A binder at this site on the type II secretion system GspF domain-containing protein from Lentilactobacillus faced a mixed surface: hydrophobic helical side chains lay beside acidic residues and loops with exposed backbone. It had to cover the former while leaving the polar groups with partners. All structures and binding outcomes here were computed, and none was measured.

Target: MATQAEFFNTLANLLKSGFSLTAALKFMAETDNHLKKGVVQIMKSLETGSDFSRAVRPLIDTQAYYQLMIAETHGSLKMFYGS

Starting nanobody: EVQLVESGGGLVQPGGSLRLSCAASGRTFSDYNMAWFRQAPGQEREFVAGIRAFGSTPLYADSVRGRFTNSRDNSKNTLYLQMNSLRAEDTAVYYCAALSAFLGSRIYNPGYSDYWGQGTLVTVSS

Backbone model:
Amino acid sequence: MATQAEFFNTLANLLKSGFSLTAALKFMAETDNHLKKGVVQIMKSLETGSDFSRAVRPLIDTQAYYQLMIAETHGSLKMFYGS
Amino acid sequence: EVQLVESGGGLVQPGGSLRLSCAASGRTFSDYNMAWFRQAPGQEREFVAGIRAFGSTPLYADSVRGRFTNSRDNSKNTLYLQMNSLRAEDTAVYYCAALSAFLGSRIYNPGYSDYWGQGTLVTVSS
């Protein structure tokens, strides 16, 4: 729960600051804090071709997962980042 | 927004080669999986080749594997398709497409692409 919210808040703030999606995740993967290990695993999963919802599944609860899957189906991923 | 402009199409004999380019506008290029699709008259758009934003391994349709080489240059915001050993069945309008980096498993499905170029015609005829 706390890690889930922190991940998405951090990602959203970087995107608002003008980071590209890939630059934001790379920055988070290189930042030495409690999120680093999880973001590194997310990056590995994305590199093999997984969708974002699948890549972040270990960090999120079932409700967030379903919301992401719905957004992925409808192309609404930008709206999800702000929650 | 992303704008995509294909170039390099033309008329070529069987066995010939062409190189297609897709110039993309803006910094958003790095946030997209990039793919080539093609559409022959009376057919649906079909996947030809792709390369993911997070990965470096090019992906190919079976019908073009070994003959086409897909590459991307993020510093130039450009996607390339080198087409060798062209056949009559390669005749089609070729489209460059951009799909969110977060939808890597859907790179093969044109329905998930956010942006499309205008297309460039490739005609392979003797």
């Amino acid at each position: 729960m706390a890690t889930q919210a922190e991940f998405f808040n951090t990602l959203a703030n970087l995107l608002k600051s003008g980071f590209s999606l890939t630059a934001a995740l790379k920055f988070m993967a290189e930042t030495d804090n409690h999120l680093k290990k999880g973001v590194v695993q997310i990056m590995k999963s994305l590199e093999t071709g997984s969708d974002f919802s699948r890549a972040v599944r270990p960090l999120i609860d079932t409700q967030a997962y379903y919301q992401l899957m719905i957004a992925e189906t409808h192309g609404s991923l930008k709206m999800f980042y702000g929650s | 927004e992303v704008q995509l402009v294909e170039s390099g199409g033309g008329l070529v004999q069987p066995g010939g080669s062409l190189r297609l380019s897709c110039a993309a506008s803006g910094r958003t290029f790095s946030d997209y999986n990039m793919a080539w699709f093609r559409q022959a008259p009376g057919q649906e758009r079909e996947f030809v080749a792709g390369i993911r934003a997070f990965g470096s391994t090019p992906l190919y349709a079976d019908s073009v594997r070994g003959r086409f080489t897909n590459s991307r240059d993020n510093s130039k915001n450009t996607l390339y398709l080198q087409m060798n050993s062209l056949r009559a069945e390669d005749t089609a309008v070729y489209y460059c497409a951009a799909l969110s980096a977060f939808l890597g498993s859907r790179i093969y499905n044109p329905g998930y692409s956010d942006y499309w170029g205008q297309g460039t015609l490739v005609t392979v005829s003797s």

Residues were numbered sequentially along each chain, without an antibody numbering scheme. Each candidate carried swaps in the binder and was compared with the incumbent, the best design up to that point.

D31E+R52Q+F54H was assessed first and was predicted to underperform the starting design by a wide margin. No reliable pose emerged. Binder D31 had hydrogen-bonded to the backbone of target L21 and T22, R52 had rested on target G49, and F54 had covered target T22, L25, M43, L46 and E47. A longer acid may have overshot the backbone, or histidine may have been too polar for that patch.

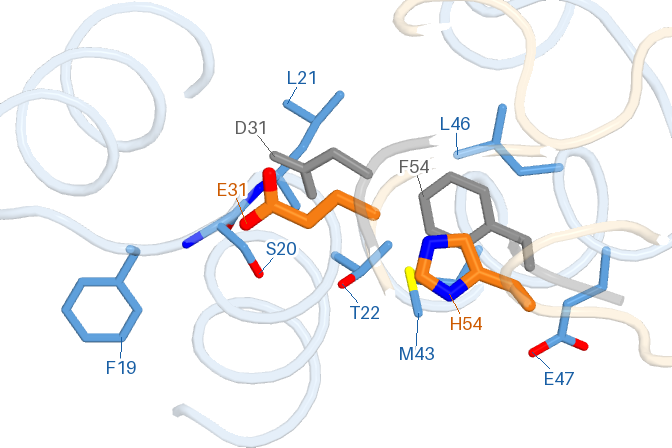
F54H and D31E laid onto the earlier pose near target L21, T22, M43 and L46, with old side chains gray, new ones orange and target residues blue. These views use one predicted model apiece and draw its polar contacts as dashes; the text follows the consensus of the predictions, so the two can differ.

P58T+F102I+S105R was unfavorable for predicted binding, and its pose was uncertain. Binder P58 had made no steady contact, but F102 had packed against target L21, L25, F52, L77 and Y81 and paired its backbone with that of F52. Binder S105 had hydrogen-bonded to target G49 and D51, a short-range arrangement that arginine might not reproduce despite its complementary charge.

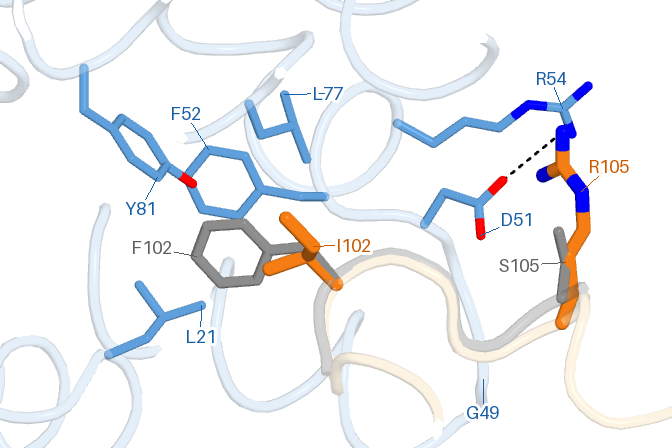
F102I and S105R with target L21, G49, D51, F52 and L77.

R52Y+F54L+G55Q+S105Y in the binder was expected to lower affinity sharply. The candidate could not be placed with confidence. Tyrosine may have crowded the target loop held by binder S105, although the swaps also altered the CDR2 residues facing target G49, the M43 and L46 patch and, marginally, E47.

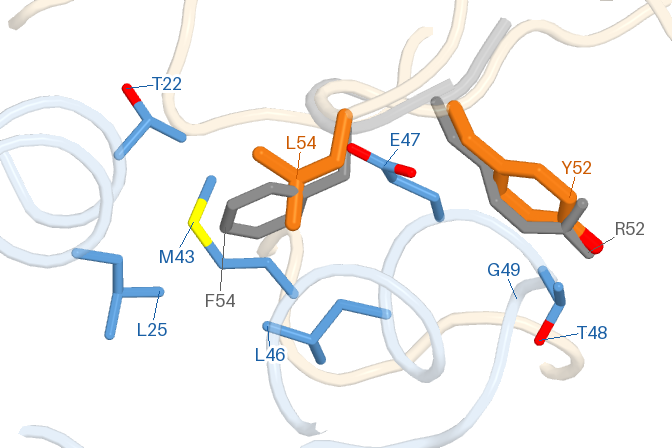
F54L and R52Y with target M43, L46, E47 and G49.

F102T, compared with the incumbent, was predicted to preserve affinity. Threonine kept the backbone bond to target F52 and packed on F52 and L77, while giving up L21, L25 and Y81. The aromatic ring therefore appeared dispensable. The starting design remained the incumbent.

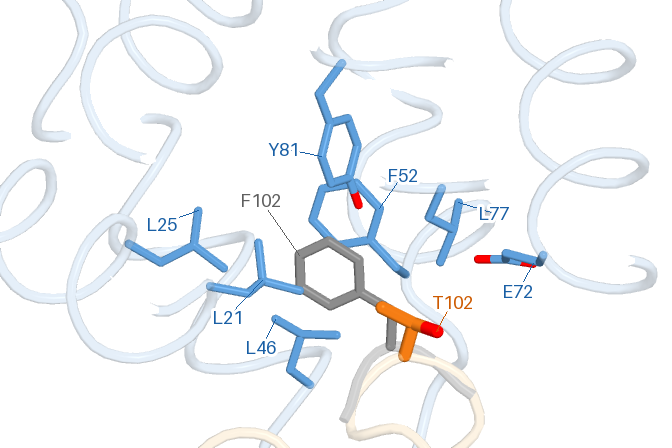
F102T with target L21, L25, F52, L77 and Y81.

Due to A101L+F102L+L103R, the modelled interaction was reinforced, and this candidate became the incumbent. Binder L101 reached target L21, where alanine had made no steady contact. L102 retained the backbone bond to target F52 and packed on F52, E72, G75, S76 and L77. R103 exchanged packing on target E72 and L77 for a hydrogen bond to the E72 backbone, and binder F54 additionally touched target K26. The leucines plausibly shared the hydrophobic surface well, with arginine suiting its acidic border, but no swap was isolated.

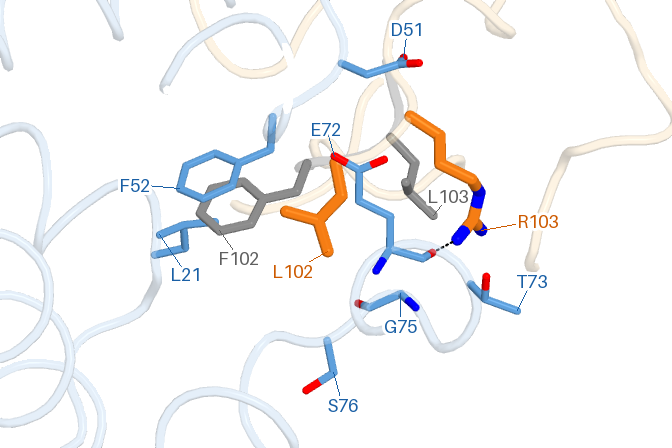
F102L and L103R with target L21, F52, E72, G75 and S76.

Assessed next, R27K+S30D+R52N+R103Q fell far below the incumbent in predicted binding. Binder position 27 no longer held a like charge near target K78, D30 and Q103 kept the bonds to target T22 and E72, and N52 moved from target G49 to E47. Binder L102 gained target L21 but lost E72 and G75, and F54 lost target L25. These shifts hardly explained so large a drop; reduced positive charge against an acidic site may have contributed.

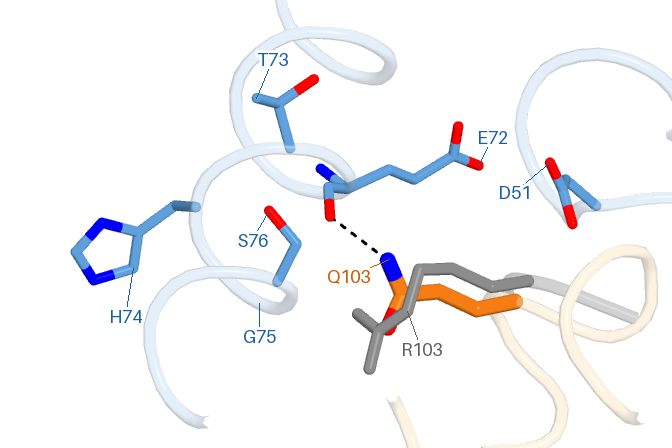
R103Q with target D51, E72, T73 and G75.

F54I was favorable for predicted binding and was carried forward. Isoleucine kept target M43, L46 and E47 and relinquished T22, L25 and K26. Because this single swap helped while shrinking the footprint, a compact, branched hydrophobe probably fitted the helix surface better than the ring.

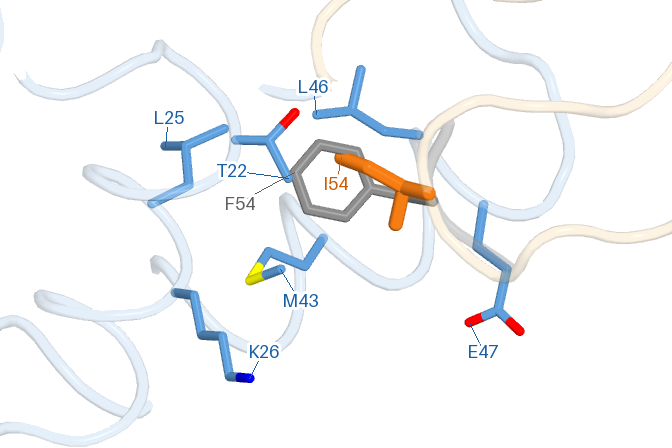
F54I with target T22, L25, K26, M43, L46 and E47.

S30L+T57H+G111R in the binder was expected to leave affinity about the same, and it was not retained. L30 still bonded to target T22 through its own backbone, which required no particular side chain. H57 and R111 made no steady contact, and binder L101 lost its packing on target L46.

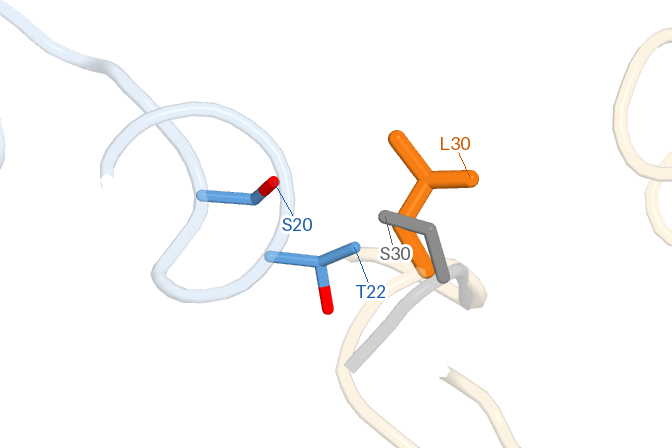
S30L with target S20 and T22.

R27K+R52K+L102I, relative to the incumbent, was predicted to reduce affinity greatly. Binder K27 stayed clear of the target, and K52 remained on target G49 while trading packing on T48 for a bond to its backbone. I102 kept the leucine's contacts except target L21, and binder R103 gained target G75. Such modest changes did not account for the size of the loss.

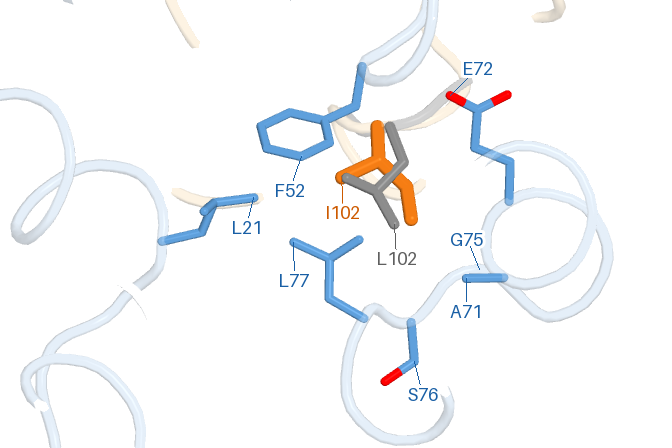
L102I with target L21, F52, E72 and L77.

With I54P+G104A+S105P, the modelled interaction was severely undermined, and no dependable pose remained. Binder G104 and S105 had used their backbones to bond target D51, and S105 also G49. Proline lacks an amide hydrogen and alanine restricts conformations open to glycine, so this stretch may have been distorted. The packing of binder I54 on target M43 and L46 was disturbed as well, for all that could be told from the sequence.

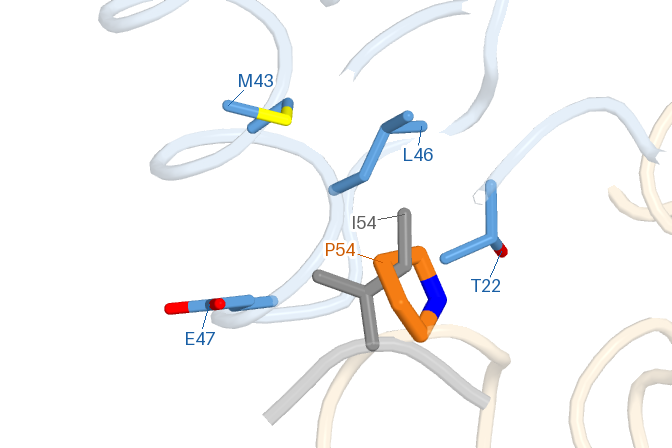
I54P with target M43, L46 and E47.

L102P, assessed alone, was predicted to perform far worse than the incumbent. The model found no settled binding mode. Phenylalanine, threonine, leucine and isoleucine at this binder position had all maintained the backbone bond to target F52. Proline, unable to donate such a bond and conformationally constrained, most likely broke that pairing.

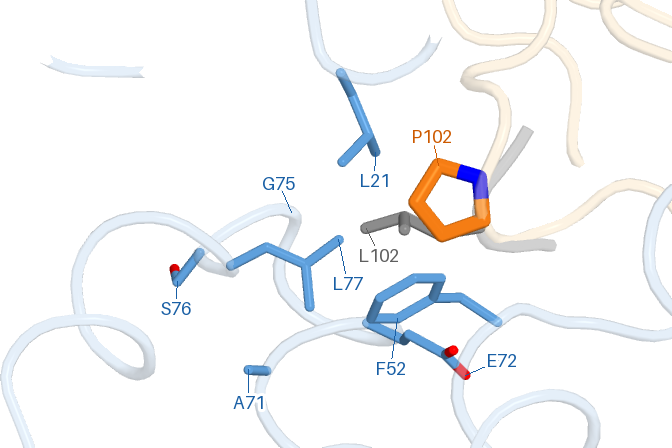
L102P with target L21, F52, E72 and L77.

S30G+I54T+S105N was strongly unfavorable for predicted binding, leaving the pose unresolved. Threonine put a hydroxyl where binder I54 had met target M43 and L46, and asparagine replaced the serine bonded to target D51. Glycine may also have loosened the binder backbone that engaged target T22. The effects could not be separated.

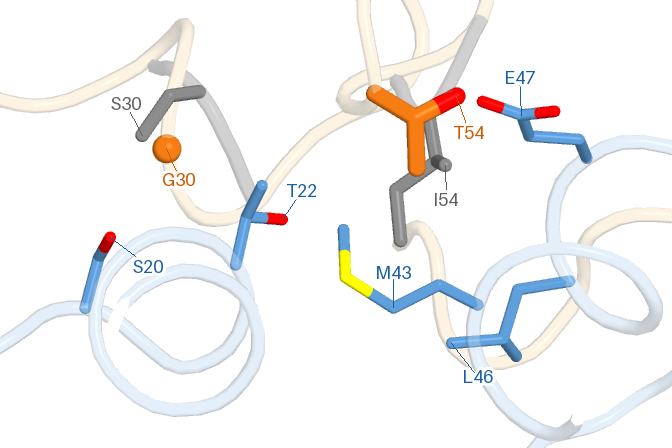
I54T and S30G with target T22, M43, L46 and E47.

S30L+S56G+T57H+S113Y in the binder was expected to raise affinity, and it became the incumbent. L30 kept its backbone bond to target T22, H57 now packed on target E47, and neither G56 nor Y113 made steady contact. S30L and T57H had earlier brought no gain alongside G111R, so context mattered. Glycine at 56 may have let CDR2 bring the histidine to the target, though this was not tested separately.

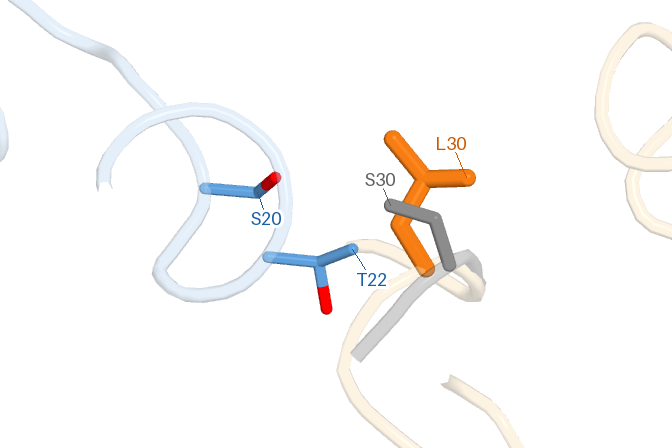
S30L with target S20 and T22.

L30P+R103P+S105N, compared with the incumbent, was predicted to weaken binding markedly. No credible complex was obtained. Prolines replaced the binder residues bonded to target T22 and E72 and may have bent both loops, while asparagine again displaced the serine at target D51.

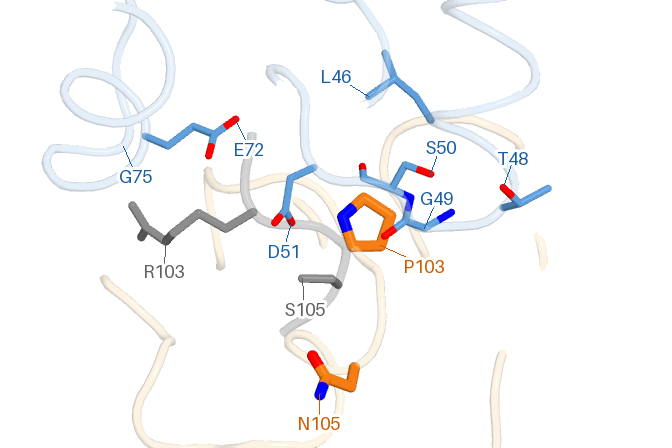
S105N and R103P laid onto the earlier pose near target G49, D51 and E72.

Owing to L30S+I54F+L102G+R103Q, the computed interaction was heavily undermined, with no trustworthy pose. Serine 30 and phenylalanine 54 had both been accommodated in earlier incumbents, which pointed toward CDR3. There, glycine removed the side chain that had packed on target F52 and L77, and glutamine removed the positive charge beside target E72.

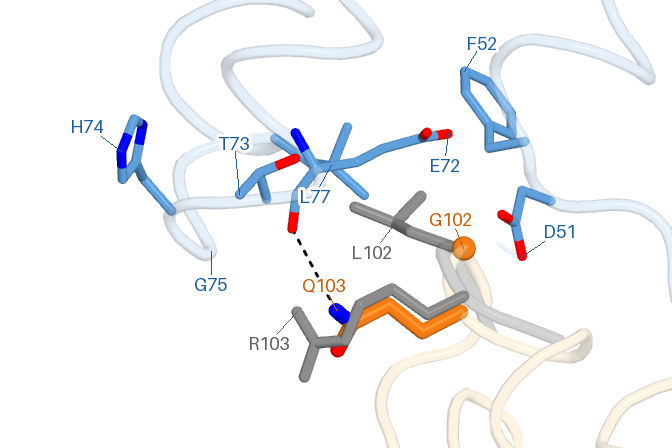
L102G and R103Q with target F52, E72, G75 and L77.

On assessment, D31E+I54N+G55K+R103K trailed the incumbent badly in predicted binding, and its placement was indeterminate. Glutamate lengthened the binder residue fitted against target S20, L21 and T22, and asparagine brought a polar amide to the M43 and L46 patch. Either could have been costly, as could the lysines replacing the glycine near target E47 and the arginine on target E72.

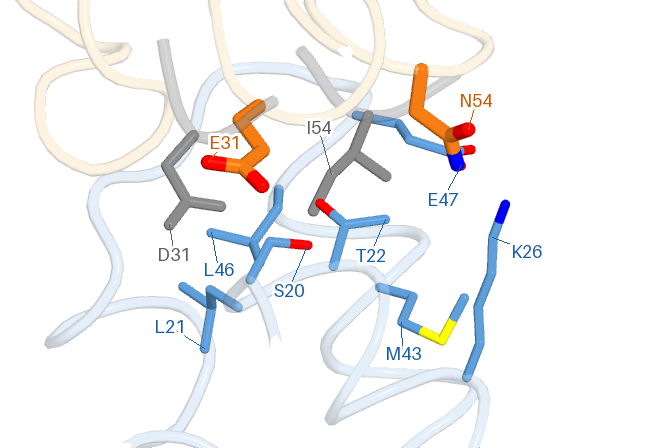
D31E and I54N with target L21, T22, M43 and L46.

The best design overall carried S30L+F54I+S56G+T57H+A101L+F102L+L103R+S113Y. It was predicted to bind far better than the start, with moderate confidence in the modelled interface.

Final nanobody: EVQLVESGGGLVQPGGSLRLSCAASGRTFLDYNMAWFRQAPGQEREFVAGIRAIGGHPLYADSVRGRFTNSRDNSKNTLYLQMNSLRAEDTAVYYCAALSLLRGSRIYNPGYYDYWGQGTLVTVSS

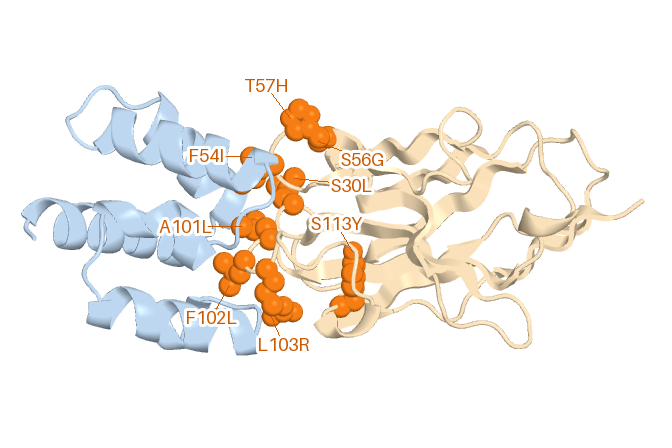
The final complex, with the target pale blue, the binder pale orange and side chains that differ from the start as orange spheres.

The predictions favored compact hydrophobes on the target's helices: binder I54 on target M43 and L46, binder L101 on target L21 and L46, and binder L102 on target F52 and L77. Neither 54 nor 102 needed an aromatic ring, and 102 appeared to depend on a backbone free to pair with target F52. Around these, the favored design held the polar edges with binder D31 and the backbone of position 30 at target T22, binder R103 and H57 at target E72 and E47, and the small G104 and S105 at the target's G49 to D51 loop.

The clearest thing to avoid was proline at binder position 102. The predictions also disfavored every candidate with a polar residue at 54 or a replacement of D31, R52, R103 or S105, although those swaps always came in combination and their individual costs remained uncertain.